# Swapping side chains on a minibinder for a MarR family regulator

The target is a bacterial transcriptional regulator of the MarR family.

Target sequence: MLAGRESSTAGVLLHTAIAESVGLSATDEKTIEILARLGPLSAGEIAQHTGLASASVTSLIDRLEERGLVRRVRDAVDRRRVMVEVAPEKSAELGAMFEPIRREMETLLAKYDDAQLAAIADYLSRAAAWSREHAAALRARRGR

Starting binder: MSERERYLNQIYVQLLMRMLGVDEDGAEALDEMASLSTDEIWRYVGFSAAVASMPSRESRRATWAVLRRSVRRARQ

Every structure and every effect on binding described here comes from computation, not from an experiment.

## Mutant 1: p.Arg4Tyr and p.Gln14Tyr

Our model suggests that p.Arg4Tyr with p.Gln14Tyr hinders recognition of the target. Both sit in the binder's first helix. Arg4 forms a salt bridge with target Asp114 and hydrogen-bonds to the backbone of Leu109 and Tyr112, while Gln14 bonds to the target backbone at Ala121 and Ser125. The tyrosines keep some packing but none of these polar links, which plausibly explains the decline. The starting design remains the baseline.

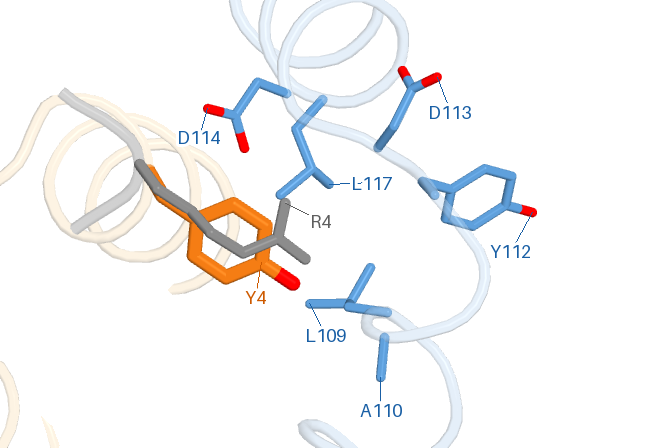
The p.Arg4Tyr swap, old side chain in gray and new in orange, with target residues including Leu109, Tyr112 and Asp114 in blue. These views use one predicted model apiece and draw its polar contacts as dashes; the text goes by what most predictions agree on, which may be fewer bonds.

## Mutant 2: p.Tyr12Asn and p.Glu24Val

With p.Tyr12Asn and p.Glu24Val, the binder is predicted to bind less tightly. Tyr12, in helix 1, lies against target Met105 and Leu109, whereas the short, polar asparagine only grazes Leu109. Position 24, in helix 2, just brushes target Arg132 either way. I suspect the lost hydrophobic cover, though the swaps are not tested separately. We keep neither.

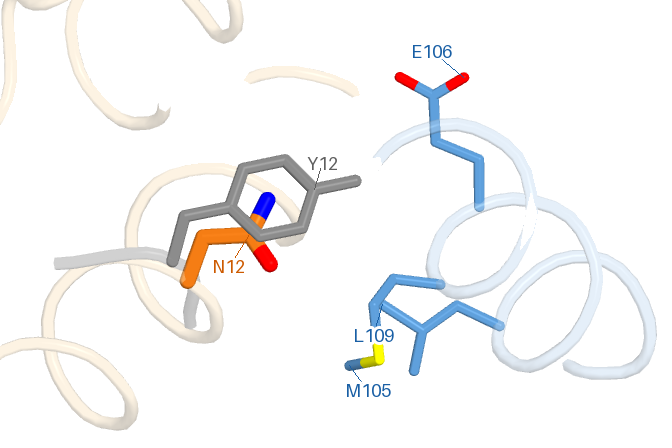
The p.Tyr12Asn swap beside target Met105, Glu106 and Leu109.

## Mutant 3: p.Arg4Thr and p.Glu24Asp

The short version for p.Arg4Thr with p.Glu24Asp: no predicted change in binding. Threonine gives up arginine's salt bridge, backbone bonds and packing, but makes its own hydrogen bond to target Asp114. Asp24 stays as peripheral as the glutamate. A small polar partner for Asp114 may therefore be enough. The baseline stands.

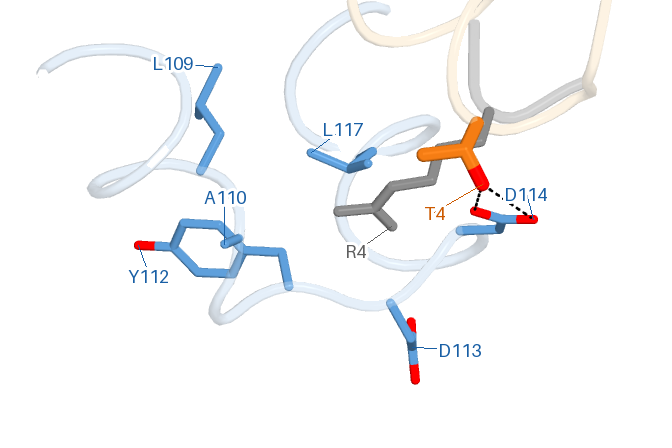
The p.Arg4Thr swap with target Asp114, Leu117 and their neighbors.

## Mutant 4: p.Arg4Tyr

Our model suggests that p.Arg4Tyr alone severely hinders recognition. The complex cannot be placed reliably, so there are no new contacts to read. Since threonine is tolerated, a bulky ring may simply fit poorly by target Asp114. Why mutant 1 suffers less from the same tyrosine is unclear. Arg4 stays.

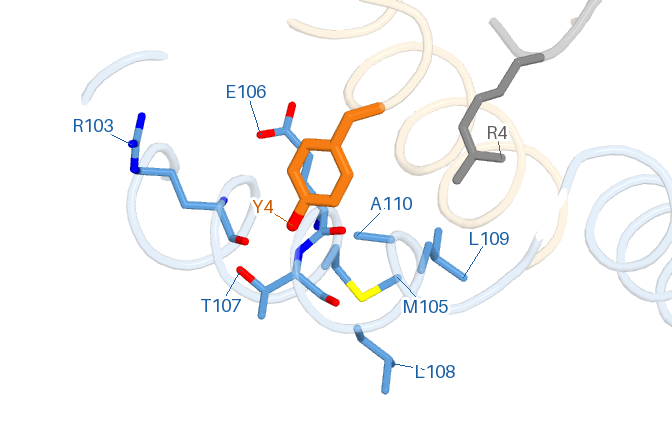
The p.Arg4Tyr mutant laid onto the earlier design's pose, with target residues including Met105, Leu109 and Ala110.

## Mutant 5: p.Ala62Arg

With p.Ala62Arg, the modelled binder holds the target far more tightly. In helix 4, Ala62 touches target Ala36 and Arg37. Arginine reaches target Glu33, packing against it and forming a salt bridge, which apparently outweighs having the like charge of Arg37 nearby.

The interface also adjusts further away. Binder Ile11 picks up target Leu109 and Leu117, and binder Met19 picks up Leu14, while a few other contacts lapse. The gain may thus be more than local. This mutant becomes the baseline.

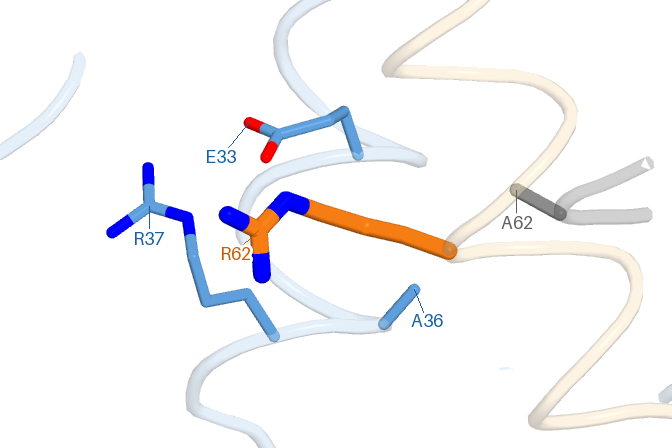
The p.Ala62Arg swap facing target Glu33, Ala36 and Arg37.

## Mutant 6: p.Met54Lys

The short version for p.Met54Lys: binding is expected to be much worse. In the baseline, Met54 extends from the loop between helices 3 and 4 onto target Glu29 and Ile32. Lysine finds no lasting contact despite the nearby acid, and binder Met19 loses target Leu14, Ile18 and Phe98. This spot seems to want hydrophobic packing more than charge, and we retain methionine.

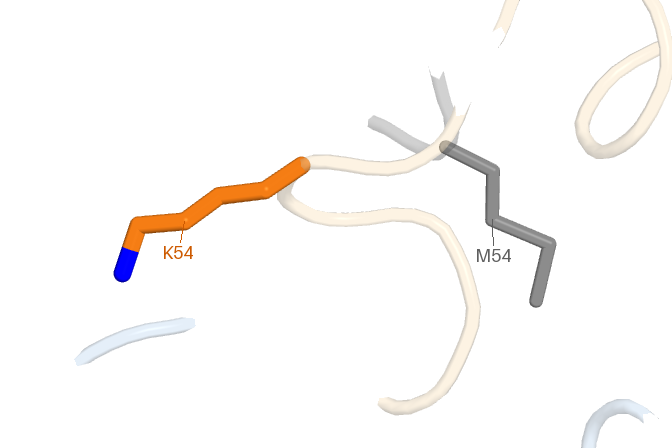
The p.Met54Lys swap, with the old binder laid onto the new pose and no target residue close enough to draw.

## Mutant 7: p.Leu15Asp

Our model suggests that p.Leu15Asp greatly hinders recognition. Leu15, in helix 1, rests on target Met105, and with aspartate no dependable binding arrangement emerges. Pressing a carboxylate against a greasy surface would cost it its water with nothing in return, a likely cause. The swap is dropped.

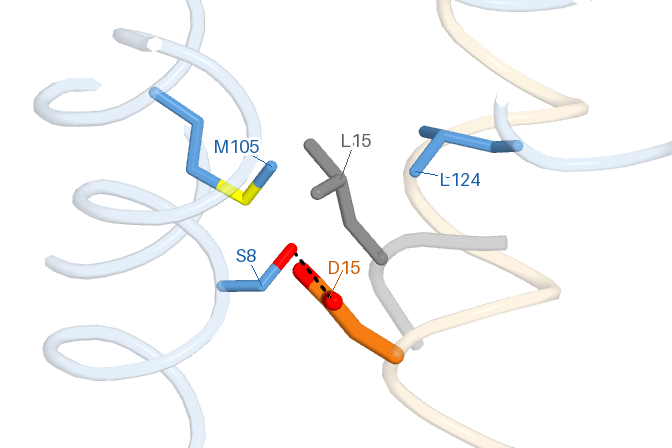
The p.Leu15Asp swap with target Ser8, Met105 and Leu124.

## Mutant 8: p.Ile41Leu and p.Pro55Lys

With p.Ile41Leu and p.Pro55Lys, we expect the binder to bind more tightly. Position 41, in helix 3, has no persistent target contact before or after. In the loop, Pro55 packs against target Glu29, whereas Lys55 hydrogen-bonds to it through its backbone. Proline lacks an amide hydrogen, so replacing it frees a donor. That is an attractive explanation, but neither swap is isolated. Binder Phe47 also gains target Ala87, while Met19 leaves target Phe98. Both swaps join Arg62 in the baseline.

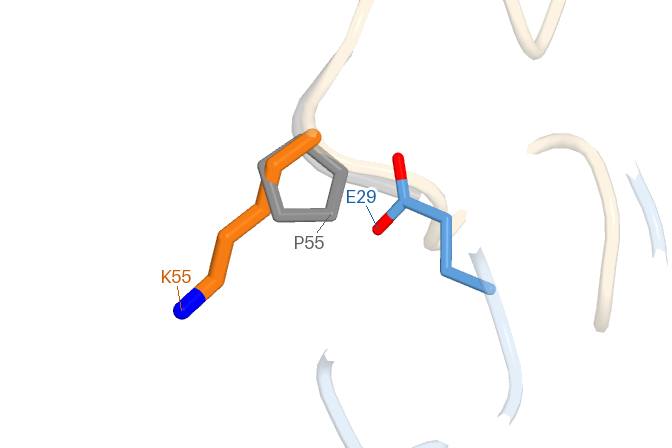
The p.Pro55Lys swap next to target Glu29.

## Mutant 9: p.Thr63Ala and p.Ser70Asp

The short version for p.Thr63Ala with p.Ser70Asp: predicted binding is essentially unchanged. Both are in helix 4. Position 63 only skims the target around Ala36 with either side chain. Asp70 keeps the serine's contact with target Pro88 but brings a negative charge near Glu89, with no evident net penalty. Neither swap is carried forward.

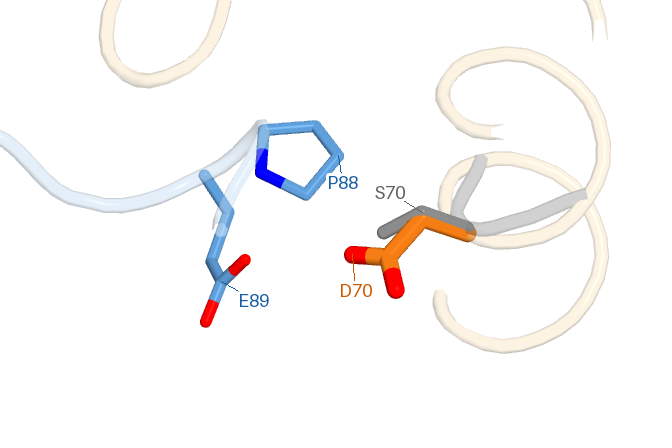
The p.Ser70Asp swap beside target Pro88 and Glu89.

## Mutant 10: p.Leu15Tyr and p.Arg62Tyr

Our model suggests that p.Leu15Tyr with p.Arg62Tyr leaves recognition about the same. Tyr15 packs on target Met105 as leucine does. Tyr62 loses the salt bridge to target Glu33 but stays against Arg37 without the charge repulsion, and binder Ser59 now hydrogen-bonds to Glu33. So the bridge looks dispensable, and a larger side chain at 62 may be what counts, unless the two swaps offset each other. The baseline is unchanged.

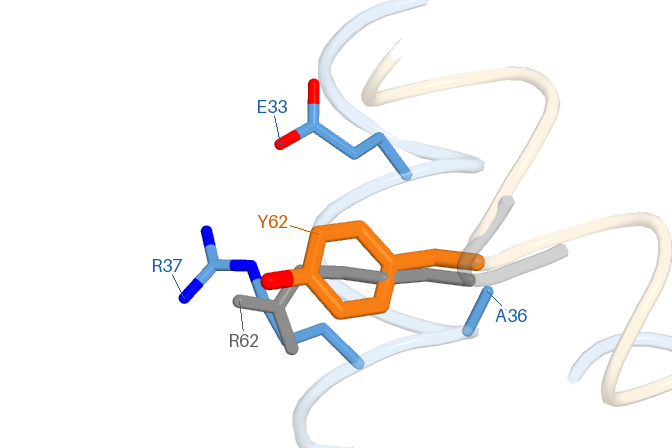
The p.Arg62Tyr swap with target Glu33, Ala36 and Arg37.

## Mutant 11: p.Ile11Phe and p.Phe47Trp

With p.Ile11Phe and p.Phe47Trp, the computed binding is weaker. Phe11 meets the same target residues as isoleucine: Leu109, Leu117, Ile120, Ala121 and Leu124. In helix 3, Trp47 keeps target Leu69, Val86 and Pro88 but loses Ala87. Binder Trp42 and Leu67 also lose some packing, although new contacts form elsewhere. One or both sites may be overfilled, but the contacts do not settle it. We discard the pair.

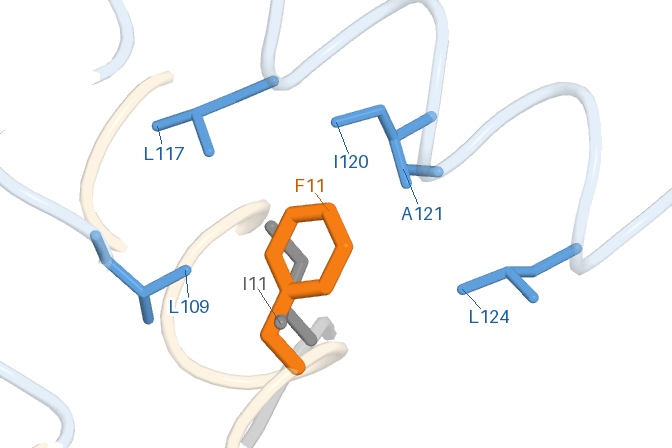
The p.Ile11Phe swap among target Leu109, Leu117, Ile120, Ala121 and Leu124.

## Mutant 12: p.Arg4Tyr and p.Leu15Met

The short version for p.Arg4Tyr with p.Leu15Met: far worse predicted binding. The baseline has Arg4 paired with target Asp114 and Leu15 on target Met105, but the mutant yields no trustworthy complex. Tyr4 does this alone in mutant 4, so it is the main suspect, and we learn little about Met15. Neither is kept.

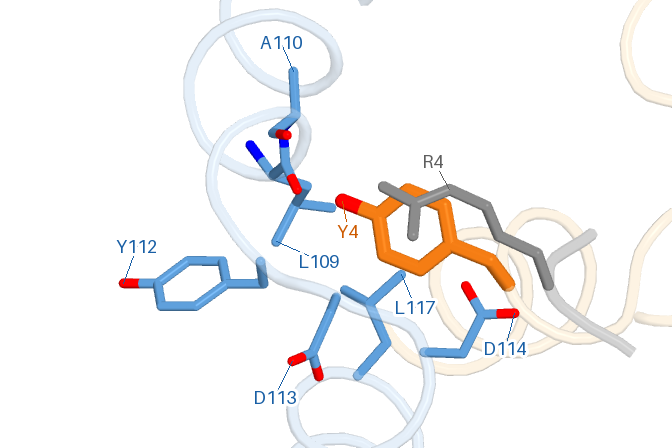
The p.Arg4Tyr swap, with the mutant laid onto the earlier design's pose near target Tyr112, Asp114 and Leu117.

## Mutant 13: p.Arg18Leu

Our model suggests that p.Arg18Leu has no real effect on recognition. Arg18, in helix 1, makes only glancing contact with target Leu124, and leucine makes no consistent contact. There seems little to lose here, and the baseline keeps its arginine.

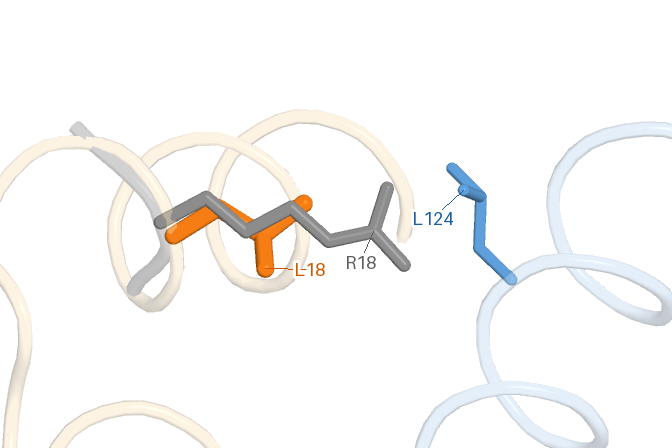
The p.Arg18Leu swap near target Leu124.

## Mutant 14: p.Leu20Phe

With p.Leu20Phe, the binder is predicted to bind about as tightly. At the end of helix 1, both residues pack against target Ile18 and Phe98 and hydrogen-bond through their backbone to His15. The ring apparently fits but adds nothing, so Leu20 stays.

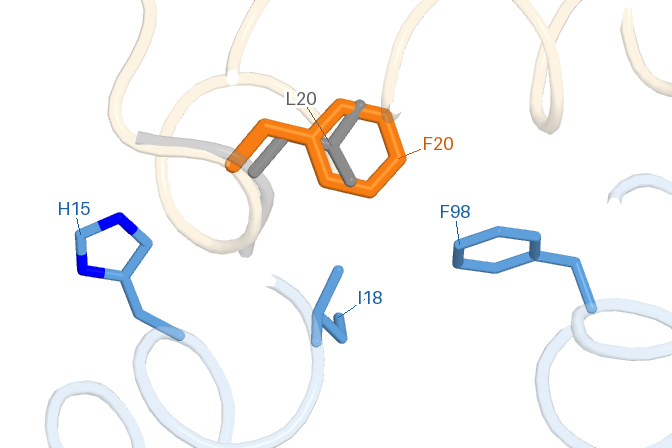
The p.Leu20Phe swap with target His15, Ile18 and Phe98.

## Mutant 15: p.Met54Val

The short version for p.Met54Val: binding is predicted to be much weaker. Valine abandons methionine's contacts with target Glu29 and Ile32 and merely brushes Thr16. The interface shifts, with binder Leu15 losing target Met105 and binder Met19 losing Leu14 and Ile18. Taken with the lysine result, this suggests that position 54 needs both length and nonpolar character. Met54 remains.

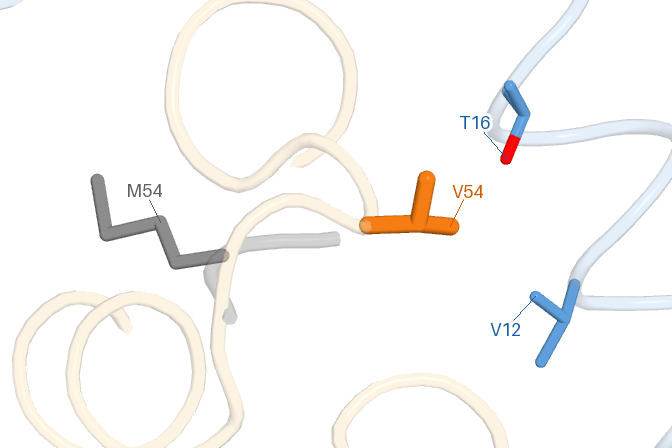
The p.Met54Val swap, with the old binder laid onto the new pose, near target Val12 and Thr16.

## Mutant 16: p.Gln10Tyr

Our model suggests that p.Gln10Tyr makes little difference to recognition. Gln10, in helix 1, scarcely reaches target Ala121, while tyrosine packs on Ala121 and Ser125. The added contact brings no clear benefit, perhaps because it lies at the rim of the interface. We do not adopt it.

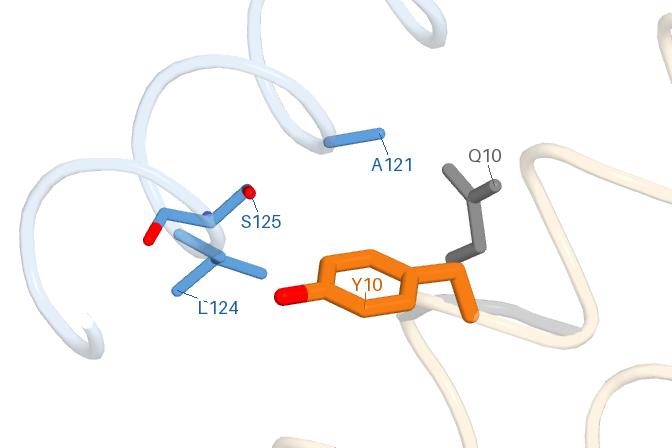
The p.Gln10Tyr swap alongside target Ala121, Leu124 and Ser125.

## Mutant 17: p.Tyr7Arg and p.Met19Leu

With p.Tyr7Arg and p.Met19Leu, modelled binding is about as tight as before. In helix 1, Arg7 keeps the tyrosine's contact with target Ala118 but loses Leu117. Leu19 preserves methionine's packing on target Leu14, Ile18 and Ile101, and gains a backbone hydrogen bond to His15 as binder Leu20 loses its own. These look like even trades, and the baseline holds.

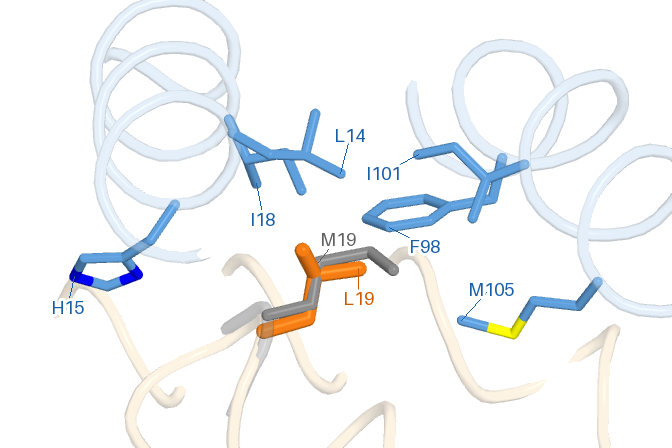
The p.Met19Leu swap with target residues including Leu14, His15, Ile18 and Ile101.

## Mutant 18: p.Gly21Arg and p.Arg69Lys

The short version for p.Gly21Arg with p.Arg69Lys: no expected change in binding. In the loop after helix 1, Arg21 packs against target His15, which glycine hardly reaches, but binder Leu20 loses its backbone bond to that histidine, possibly cancelling any gain. In helix 4, Lys69 gives up a marginal contact with target Ala36. Neither swap is retained.

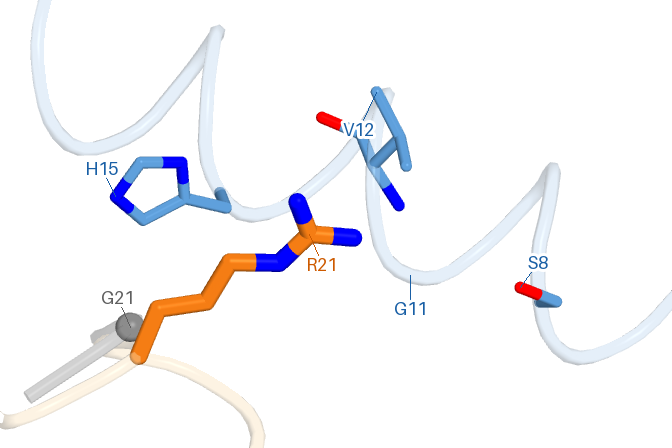
The p.Gly21Arg swap near target Ser8, Gly11, Val12 and His15.

## What this target wants from a binder

The best design is mutant 8, carrying p.Ile41Leu, p.Pro55Lys and p.Ala62Arg. It is predicted to bind far better than the starting design, with a confidently modelled interface.

Final binder: MSERERYLNQIYVQLLMRMLGVDEDGAEALDEMASLSTDELWRYVGFSAAVASMKSRESRRRTWAVLRRSVRRARQ

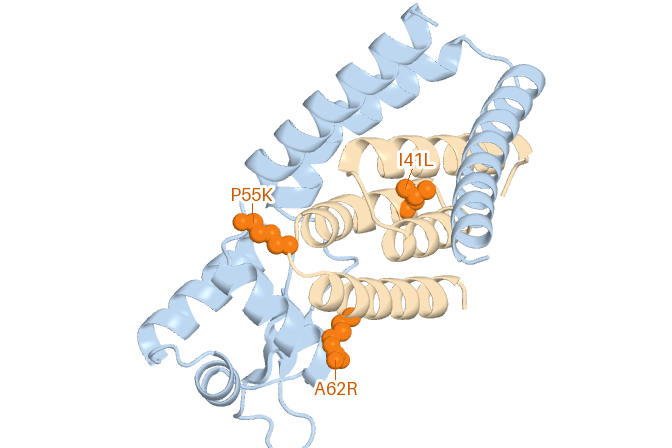
The whole final complex, target in pale blue and binder in pale orange, with side chains that differ from the start as orange spheres.

The predictions favor a broad hydrophobic interface. Binder Leu8, Ile11, Tyr12 and Leu15 cover the target surface formed by Met105, Leu109, Leu117 and Leu124. Binder Met19, Leu20 and Trp42 engage the region around target Ile18 and Phe98, and binder Phe47 sits against target Leu69, Val86 and Pro88. Positions 15, 19 and 20 accept the alternatives tyrosine, leucine and phenylalanine, respectively.

Around the target's acidic residues, the predictions favor arginine or threonine at binder position 4 for Asp114, and a large side chain at 62, with arginine pairing with Glu33. Near target Glu29 they favor a long nonpolar methionine at 54 and, probably, a free backbone amide at 55.

They argue against tyrosine at 4, aspartate at 15, and lysine or valine at 54. On evidence from paired swaps only, they also discourage shrinking Tyr12 or enlarging Ile11 and Phe47 together. The swaps tried at peripheral positions such as 10, 18, 21, 63 and 69 offer no predicted gain.